# Reshaping a Three-Helix Minibinder Against a PemK/MazF Family Toxin

## The target and its site

The target was a PemK/MazF family toxin from Acidithiobacillus, the toxin half of a type II toxin-antitoxin system. Toxins of this family typically act by cutting RNA. All the structures and binding outcomes in this document are computational predictions; none was measured in a laboratory.

Target sequence: MDTQISAGDIVKVPFPTDDGRTLPHYGVVVLVESTFGGEVVTVTYGSSKKVSISGHLAHEMVLWEKEDLEAAGLSQPTRFDFKVTARFRPEECAQIGGLRLDDPVTMGKLRRALGAVHGF

The site combined three kinds of surface. A helix supplied Pro104, Met107, Leu110, Arg111, Leu114 and His118. A neighboring strand, Val28 to Val32, offered greasy side chains and exposed backbone. Loops added Ala7, Leu101, Asp102 and Phe120. The site was therefore largely hydrophobic, with a positive charge at Arg111 and a negative one at Asp102.

The starting design was a 70-residue minibinder that used its first and third helices to cover this surface.

Starting design: SVRRAKDVVLEQLKEIKEAYKDSKKKTKEAVKKLVEDYAEELKELDSSAAVFQLMVKFIEALSKLIKALN

Computed backbone of the complex, before any changes:
Amino acid sequence: MDTQISAGDIVKVPFPTDDGRTLPHYGVVVLVESTFGGEVVTVTYGSSKKVSISGHLAHEMVLWEKEDLEAAGLSQPTRFDFKVTARFRPEECAQIGGLRLDDPVTMGKLRRALGAVHGF
Amino acid sequence: SVRRAKDVVLEQLKEIKEAYKDSKKKTKEAVKKLVEDYAEELKELDSSAAVFQLMVKFIEALSKLIKALN
Repeated sequence: MDTQISAGDIVKVPFPTDDGRTLPHYGVVVLVESTFGGEVVTVTYGSSKKVSISGHLAHEMVLWEKEDLEAAGLSQPTRFDFKVTARFRPEECAQIGGLRLDDPVTMGKLRRALGAVHGF
Repeated sequence: SVRRAKDVVLEQLKEIKEAYKDSKKKTKEAVKKLVEDYAEELKELDSSAAVFQLMVKFIEALSKLIKALN
């Protein structure tokens, strides 16, 4: 049985591409909703390619520091693009770690990225 | 901890309220109300995941409010 998926989890998901196929990507779970058909999980796009701590986009969050990567279950610096999301069932999400949600630096990055998505 | 996560989000809610202090009266009061409602809801949460998800929902609600008020 797959398990609880919670907001703040780092997951690996079959992320859709433009051509209708999927590629596995890491992502941040930003929302878990209950529906008549079960739970629906909204996940950001994540990538370890072209990661820049100073040059990333405003709506991206970069995990770079060892402590953040260890908590997230990641082995490399990774960027998460909060403008690029997809929805999944919980059983499609392989949880590998989580964000440090009681860390003000992490939560500041999250707030800034979320705000940028909405034009703030 | 959950308490630490709540403190972080409360500070962010307060900063957002402050950011709108010089806005039109209608907008300022609407943002204040939204912040107060979400701060109250925050008190009842018992997990860091729920706290984070509340912040996500707050940012979306704020965006909708601002767009509705200009």

On helix 3, Phe52 sat among the target's Ala7, Gly8, Val30, Leu101 and Leu110, while Gln53 hydrogen-bonded to the backbone of Val32. On helix 1, Val8 lay against Pro104 and Met107, and Glu15 formed a salt bridge with Arg111. Each variant below is compared with the baseline, meaning the best design found up to that point.

## A49S

Ala49, on helix 3 of the binder, rested against the target's Ser6 and Ala7. The mutation added a hydroxyl group to this small side chain. The variant was more likely to bind, by the model, and became the new baseline. Ser49 now hydrogen-bonded to the backbone of Ala7, which alanine's side chain could not do. That extra polar contact, made with almost no added bulk, is a plausible reason for the gain. Elsewhere, the binder's Arg4 picked up a salt bridge with Asp102.

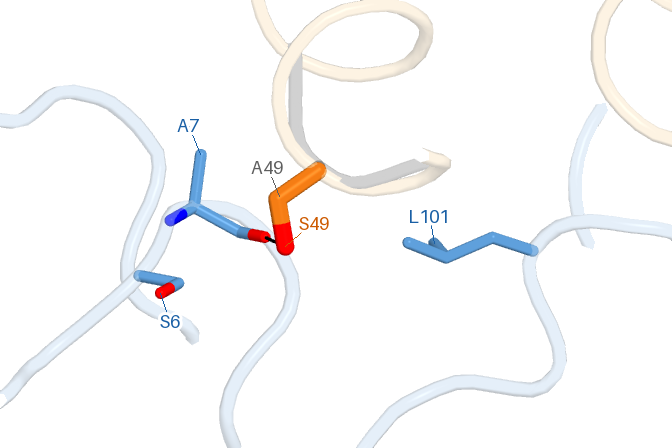
Close-up of A49S, with the old side chain in gray, the new one in orange and the target's Ser6, Ala7 and Leu101 in blue. Only one of the repeated predictions is pictured each time, with dashes for its possible hydrogen bonds; only those that persist from model to model count as bonds in the text.

## V8A/V56I

This variant joined a mutation on each of two helices. Val8, on helix 1, touched Pro104 and Met107; Val56, on helix 3, touched Leu114. One side chain shrank and the other grew, and both stayed hydrophobic. By the model, the variant was about as likely to bind as the baseline, which was kept. Ala8 still met Pro104 and Met107, while Ile56 reached Val30 as well as Leu114. The smaller and larger side chains may have offset each other, but the pair cannot show what either did alone.

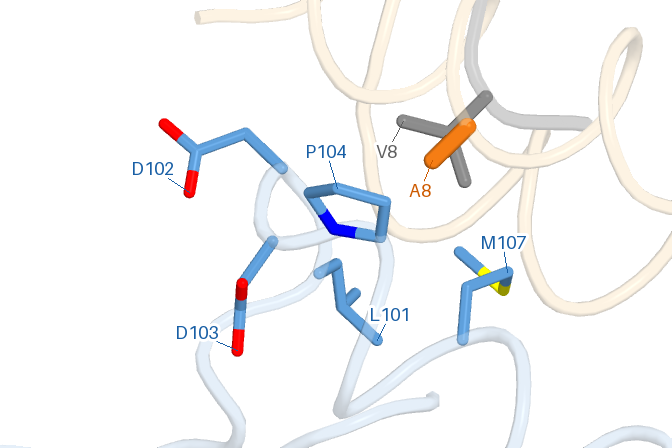
Close-up of V8A, showing the target's Leu101, Asp102, Asp103, Pro104 and Met107.

## S48N/F52Y

Both mutations fell on helix 3. Ser48 lay against Leu101. Phe52 was far more buried, surrounded by Ala7, Gly8, Val30, Leu99, Leu101, Met107 and Leu110 of the target. Asparagine brought an amide to position 48, and tyrosine added a hydroxyl to the ring at position 52. The variant was far less likely to bind, by the model, and the baseline stood. The prediction settled on no reliable placement for the binder, so there are no new contacts to interpret. A polar hydroxyl in so greasy a pocket is a reasonable suspect, though the two mutations were not separated.

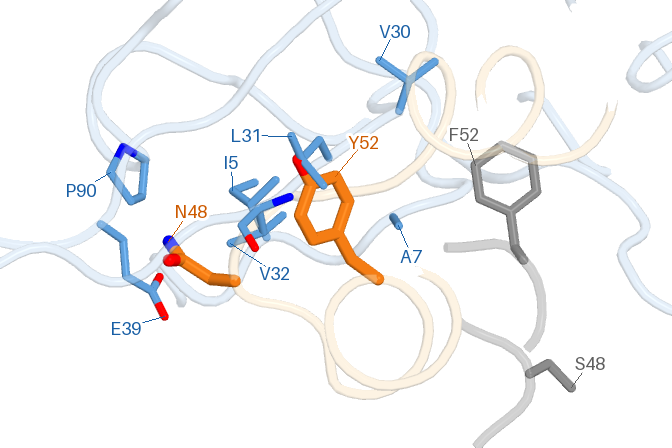
Close-up of S48N/F52Y laid onto the earlier design's pose, with the target's Ile5, Ala7, Val30, Leu31, Val32, Glu39 and Pro90 drawn.

## S48V

Here position 48 changed alone. Ser48 touched Leu101, and valine replaced its hydroxyl with a branched hydrophobic side chain. The model saw no real difference: the variant was about as likely to bind, and the baseline was retained. Val48 kept the contact with Leu101. Around it, Met55 gained contacts with Met107 and Leu110, while Arg4 lost its salt bridge with Asp102. These shifts may have balanced out.

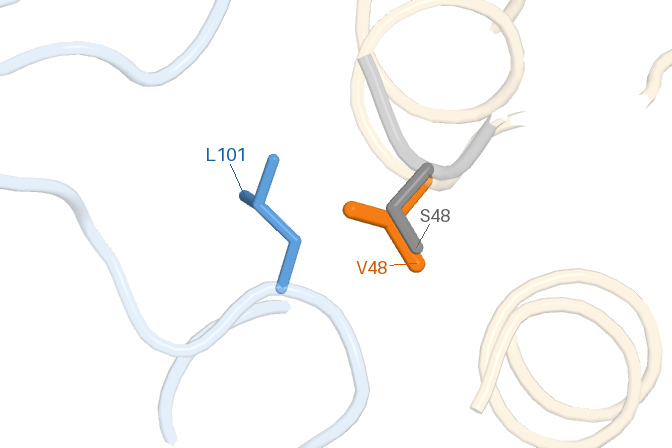
Close-up of S48V beside the target's Leu101.

## I16E/Q53Y

Ile16, on helix 1, lay against Arg111. Gln53, on helix 3, touched Ala7 and Leu31 and hydrogen-bonded to the backbone of Val32. The variant placed a negative charge at position 16 and an aromatic ring at position 53. It was less likely to bind, by the model, so neither mutation was carried forward. Glu16 did form a salt bridge with Arg111, as opposite charges should. Tyr53, however, kept only Leu31 of the old residue's contacts. The bulky ring may have fitted poorly beside the strand, but with two mutations made together the blame cannot be assigned.

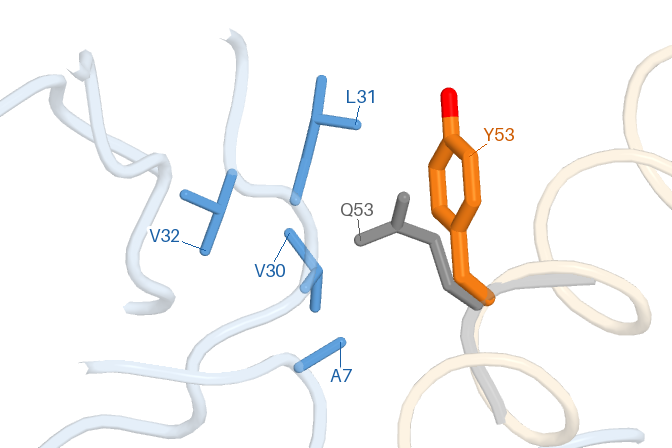
Close-up of Q53Y, showing the target's Ala7, Val30, Leu31 and Val32.

## V9S

Val9, on helix 1, made only slight contact with the target's Met107. Serine is similar in size but polar. By the model, this variant was far less likely to bind, and the baseline remained in place. The binder's predicted position moved, Ser9 had no lasting contact with the target, and Arg4 and Ala5 both lost their contacts with Asp102. So small a contact does not explain so large a drop. One possibility is that a hydrophobic residue here helped hold the binder's own helices together, but the interface contacts cannot confirm it.

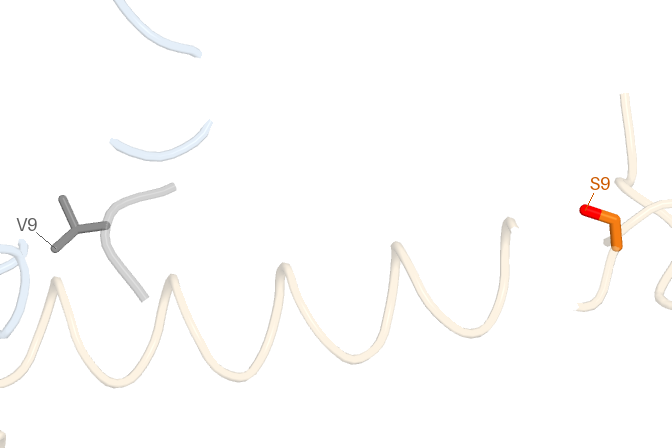
Close-up of V9S, with the old binder laid onto the variant's pose and no target residue close enough to be drawn.

## Q53W

Position 53 was mutated again, this time by itself. Gln53 still touched Ala7 and Leu31 and bonded to the backbone of Val32; tryptophan put the largest natural side chain in its place. The variant was far less likely to bind, by the model, and was set aside. Trp53 stayed against Leu31 but lost the contact with Ala7 and the hydrogen bond to Val32. The likeliest reason is size, since a large, rigid ring system is hard to fit where a slim, flexible side chain had been.

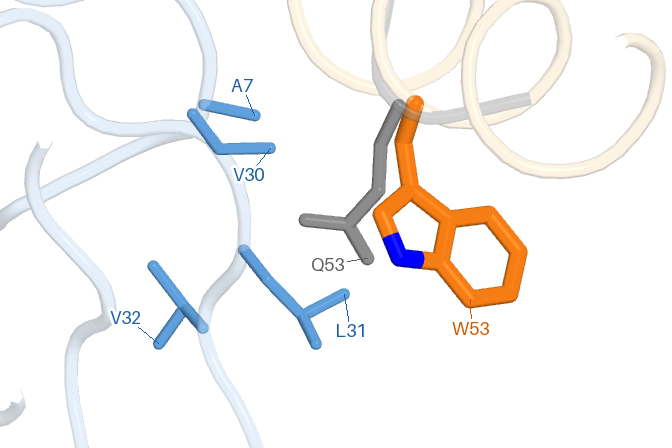
Close-up of Q53W, showing the target's Ala7, Val30, Leu31 and Val32.

## V56T

In the baseline, Val56 on helix 3 rested against Leu114. Threonine has nearly the same shape, with a hydroxyl in place of one methyl group. The variant was more likely to bind, by the model, and became the new baseline. Thr56 hydrogen-bonded to the backbone of Val30 and also lay against that residue. The new hydrogen bond, gained without a change in bulk, probably helped. The salt bridge between Arg4 and Asp102 disappeared in this model, so the improvement did not depend on it.

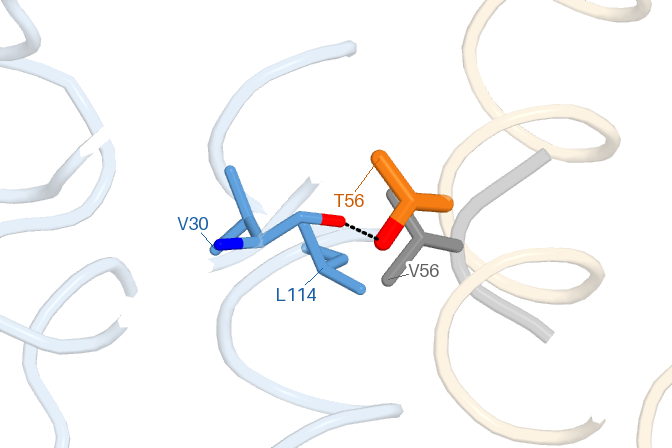
Close-up of V56T, showing the target's Val30 and Leu114.

## E11D/S63R

Glu11, on helix 1, only grazed Arg111. Ser63, on helix 3, hydrogen-bonded to His118 and also touched Phe120. The first mutation shortened an acidic side chain, and the second introduced a long, positively charged one. The model rated the variant about as likely to bind, and the baseline was unchanged. Asp11 kept its charge and its slight contact with Arg111. Arg63 still lay against His118 and Phe120, although the hydrogen bond was gone. Retained contacts may explain the small effect, with the caveat that the mutations were tested together.

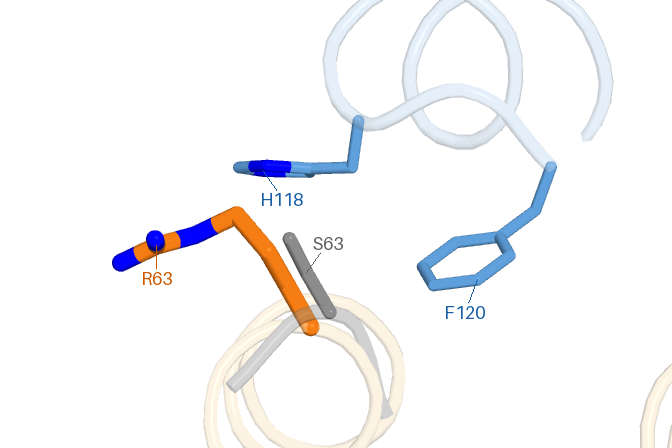
Close-up of S63R, showing the target's His118 and Phe120.

## I59F

Ile59, on helix 3, touched His118 in the baseline. Phenylalanine offered a larger, aromatic surface at the same place. By the model, the variant was about as likely to bind as before, and the baseline was kept. Phe59 reached Leu114, Gly115, His118 and Phe120, a wider patch than isoleucine had covered. Meanwhile Met55 lost its contact with Met107, and Ser63 lost its hydrogen bond to His118. The contacts do not settle why the broader coverage brought no gain.

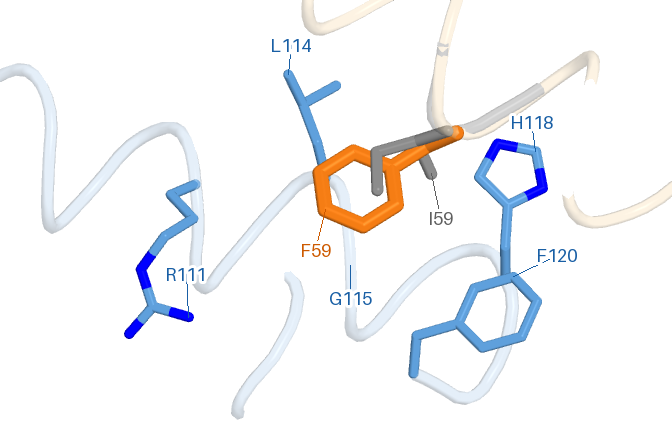
Close-up of I59F, showing the target's Arg111, Leu114, Gly115, His118 and Phe120.

## A5Y

Ala5, on helix 1, sat against Met107. Tyrosine replaced its single methyl group with a large aromatic side chain. The variant was far less likely to bind, by the model, and the mutation was dropped. Tyr5 touched Leu101 as well as Met107, but contacts nearby were lost: the backbone hydrogen bond from Ser1 to Asp102, and Val8's contact with Pro104. The added bulk probably disturbed the close approach of helix 1.

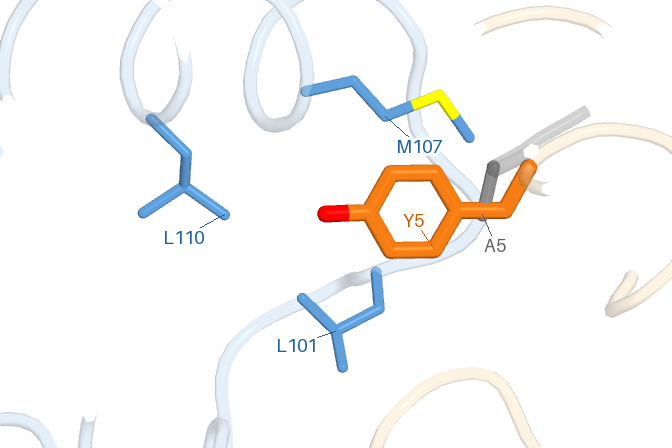
Close-up of A5Y, showing the target's Leu101, Met107 and Leu110.

## Q12L/I59F

The phenylalanine at position 59 returned, now with a partner on helix 1. Gln12 lay against Arg111, and Ile59 touched His118. Leucine exchanged glutamine's polar amide for a hydrophobic end. Together the mutations made the variant more likely to bind, by the model, and both entered the new baseline. Leu12 kept the contact with Arg111, while Phe59 again spread over Leu114, Gly115, His118 and Phe120. I59F alone had made little difference, so Q12L may have supplied the gain or the two may have worked together. Q12L was not tested alone, and its unchanged contact does not decide the matter.

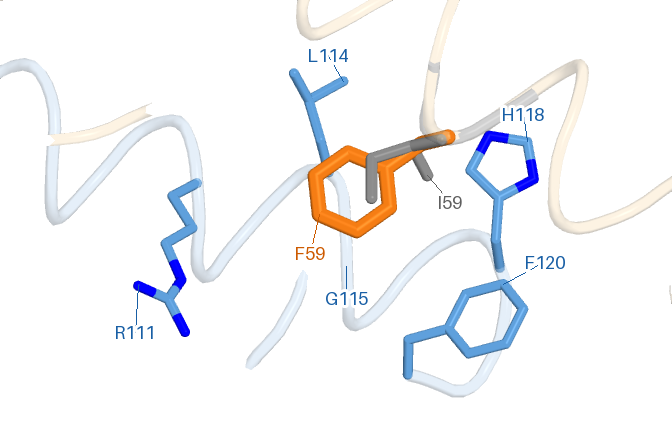
Close-up of I59F within Q12L/I59F, showing the target's Arg111, Leu114, Gly115, His118 and Phe120.

## Q53N

Gln53 touched Leu31 and hydrogen-bonded to the backbone of Val32. Asparagine carries the same amide on a shorter side chain. The change left the variant about as likely to bind, by the model, and glutamine stayed in the baseline. Asn53 kept both interactions and touched Ala7 as well. The shared amide chemistry probably accounts for the similar result.

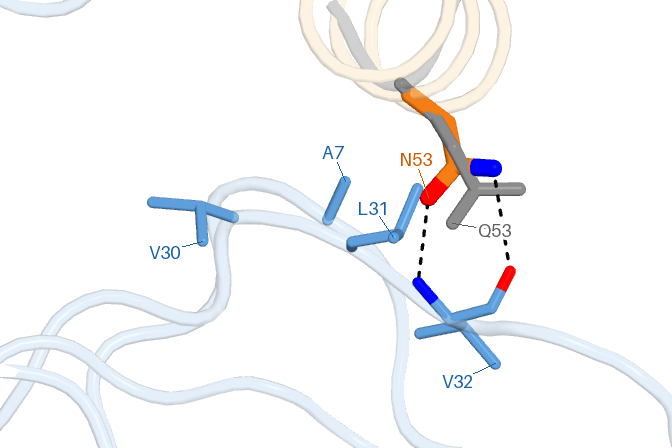
Close-up of Q53N, showing the target's Ala7, Val30, Leu31 and Val32.

## Y20K

Tyr20, on helix 1, made marginal contact with Phe120 at the edge of the interface. Lysine swapped the aromatic ring for a flexible, positively charged chain. The model again found the variant about as likely to bind, and the baseline did not change. Lys20 had the same marginal contact with Phe120. A position that touched the target so little probably had little influence on the prediction.

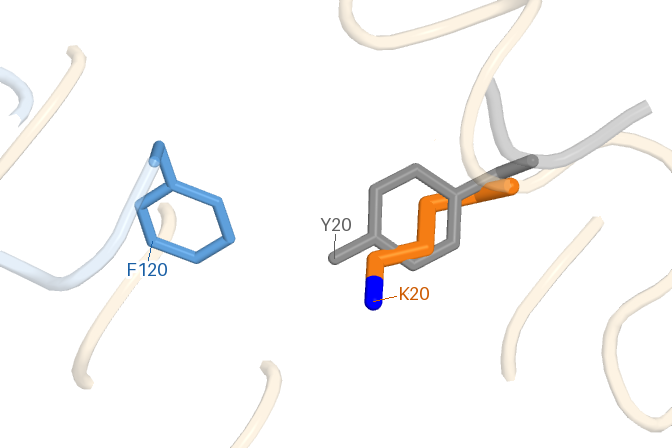
Close-up of Y20K beside the target's Phe120.

## V8F

Val8, on helix 1, lay against Pro104 and Met107. Phenylalanine kept the site hydrophobic but enlarged it considerably. The variant was about as likely to bind, by the model, and valine was retained. Phe8 touched Met107, Gly108 and Arg111, giving up Pro104. Phe52 lost its contacts with Val28 and Leu114, which may have offset what the larger ring gained.

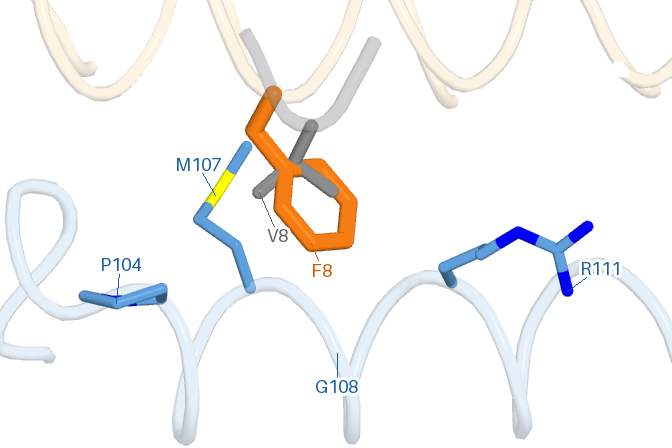
Close-up of V8F, showing the target's Pro104, Met107, Gly108 and Arg111.

## R4A

Arg4, near the start of helix 1, had only slight contact with Asp102 and Pro104. Alanine removed both its length and its positive charge. By the model, this left the variant about as likely to bind, and the baseline stood. Ala4 rested against Pro104, and Ser1 formed a backbone-to-backbone hydrogen bond with Asp102. Since arginine had been making little use of its charge here, losing it probably cost little.

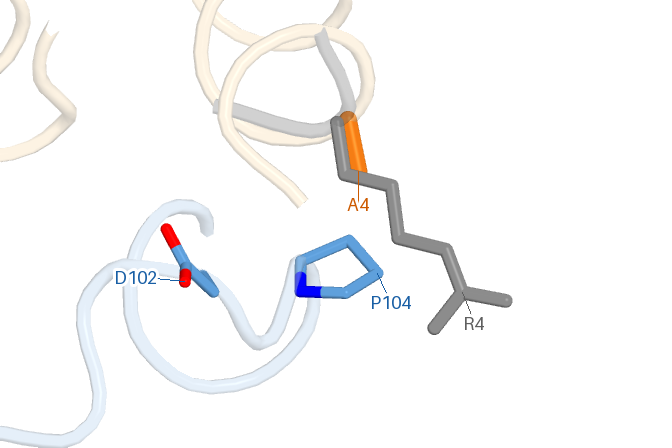
Close-up of R4A, showing the target's Asp102 and Pro104.

## Q53M

Gln53 once more began against Leu31, with its hydrogen bond to the backbone of Val32. Methionine is about as long and flexible but lacks the amide. The variant was about as likely to bind, by the model, and was not adopted. Met53 touched Ala7, Leu31 and Val32 without the hydrogen bond. Hydrophobic contact may have made up for the lost polar one.

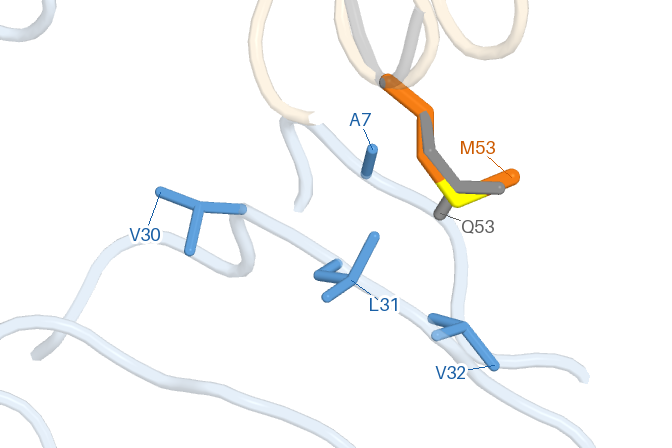
Close-up of Q53M, showing the target's Ala7, Val30, Leu31 and Val32.

## The final design

The best design carried A49S, V56T, Q12L and I59F. It was far more likely to bind than the starting design, by the model.

Final design: SVRRAKDVVLELLKEIKEAYKDSKKKTKEAVKKLVEDYAEELKELDSSSAVFQLMTKFFEALSKLIKALN

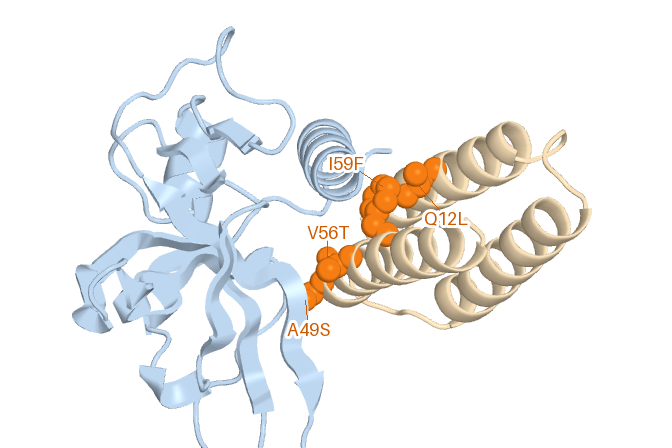
The whole final complex, with the target in pale blue, the binder in pale orange and the side chains that differ from the start as orange spheres.

## What this target wants from a binder

The predictions favor a binder whose third helix carries most of the interface. At its center, position 52 calls for a large hydrophobic side chain: phenylalanine filled the pocket formed by Ala7, Gly8, Val28, Val30, Leu101, Leu110 and Leu114. Tyrosine is a doubtful substitute, although it was tried only alongside S48N.

Beside that pocket, small side chains able to hydrogen-bond suit the exposed backbone. Serine at 49 reached Ala7 and threonine at 56 reached Val30, and each mutation raised the predicted likelihood of binding on its own. Position 53 favors a slim, flexible side chain. Glutamine, asparagine and methionine fared alike, so the hydrogen bond to Val32 seems helpful but not essential. Tryptophan is best avoided there, and tyrosine did poorly in a pair.

Toward Leu114, His118 and Phe120, phenylalanine at 59 gives broad hydrophobic coverage. Its benefit appeared only with leucine at 12, so the two are best treated as a pair.

On helix 1, position 5 should stay small, and position 9 should stay hydrophobic even though it hardly meets the target. Position 8 tolerated phenylalanine, and also alanine when paired with V56I. Glu15 kept its salt bridge with Arg111 in the final model, a sensible match of charges, though no variant tested it. Positions 4 and 20 allow more freedom. The broad lesson is to fill the greasy pocket, satisfy the nearby backbone with small polar groups, and avoid bulk where the helices lie close to the target.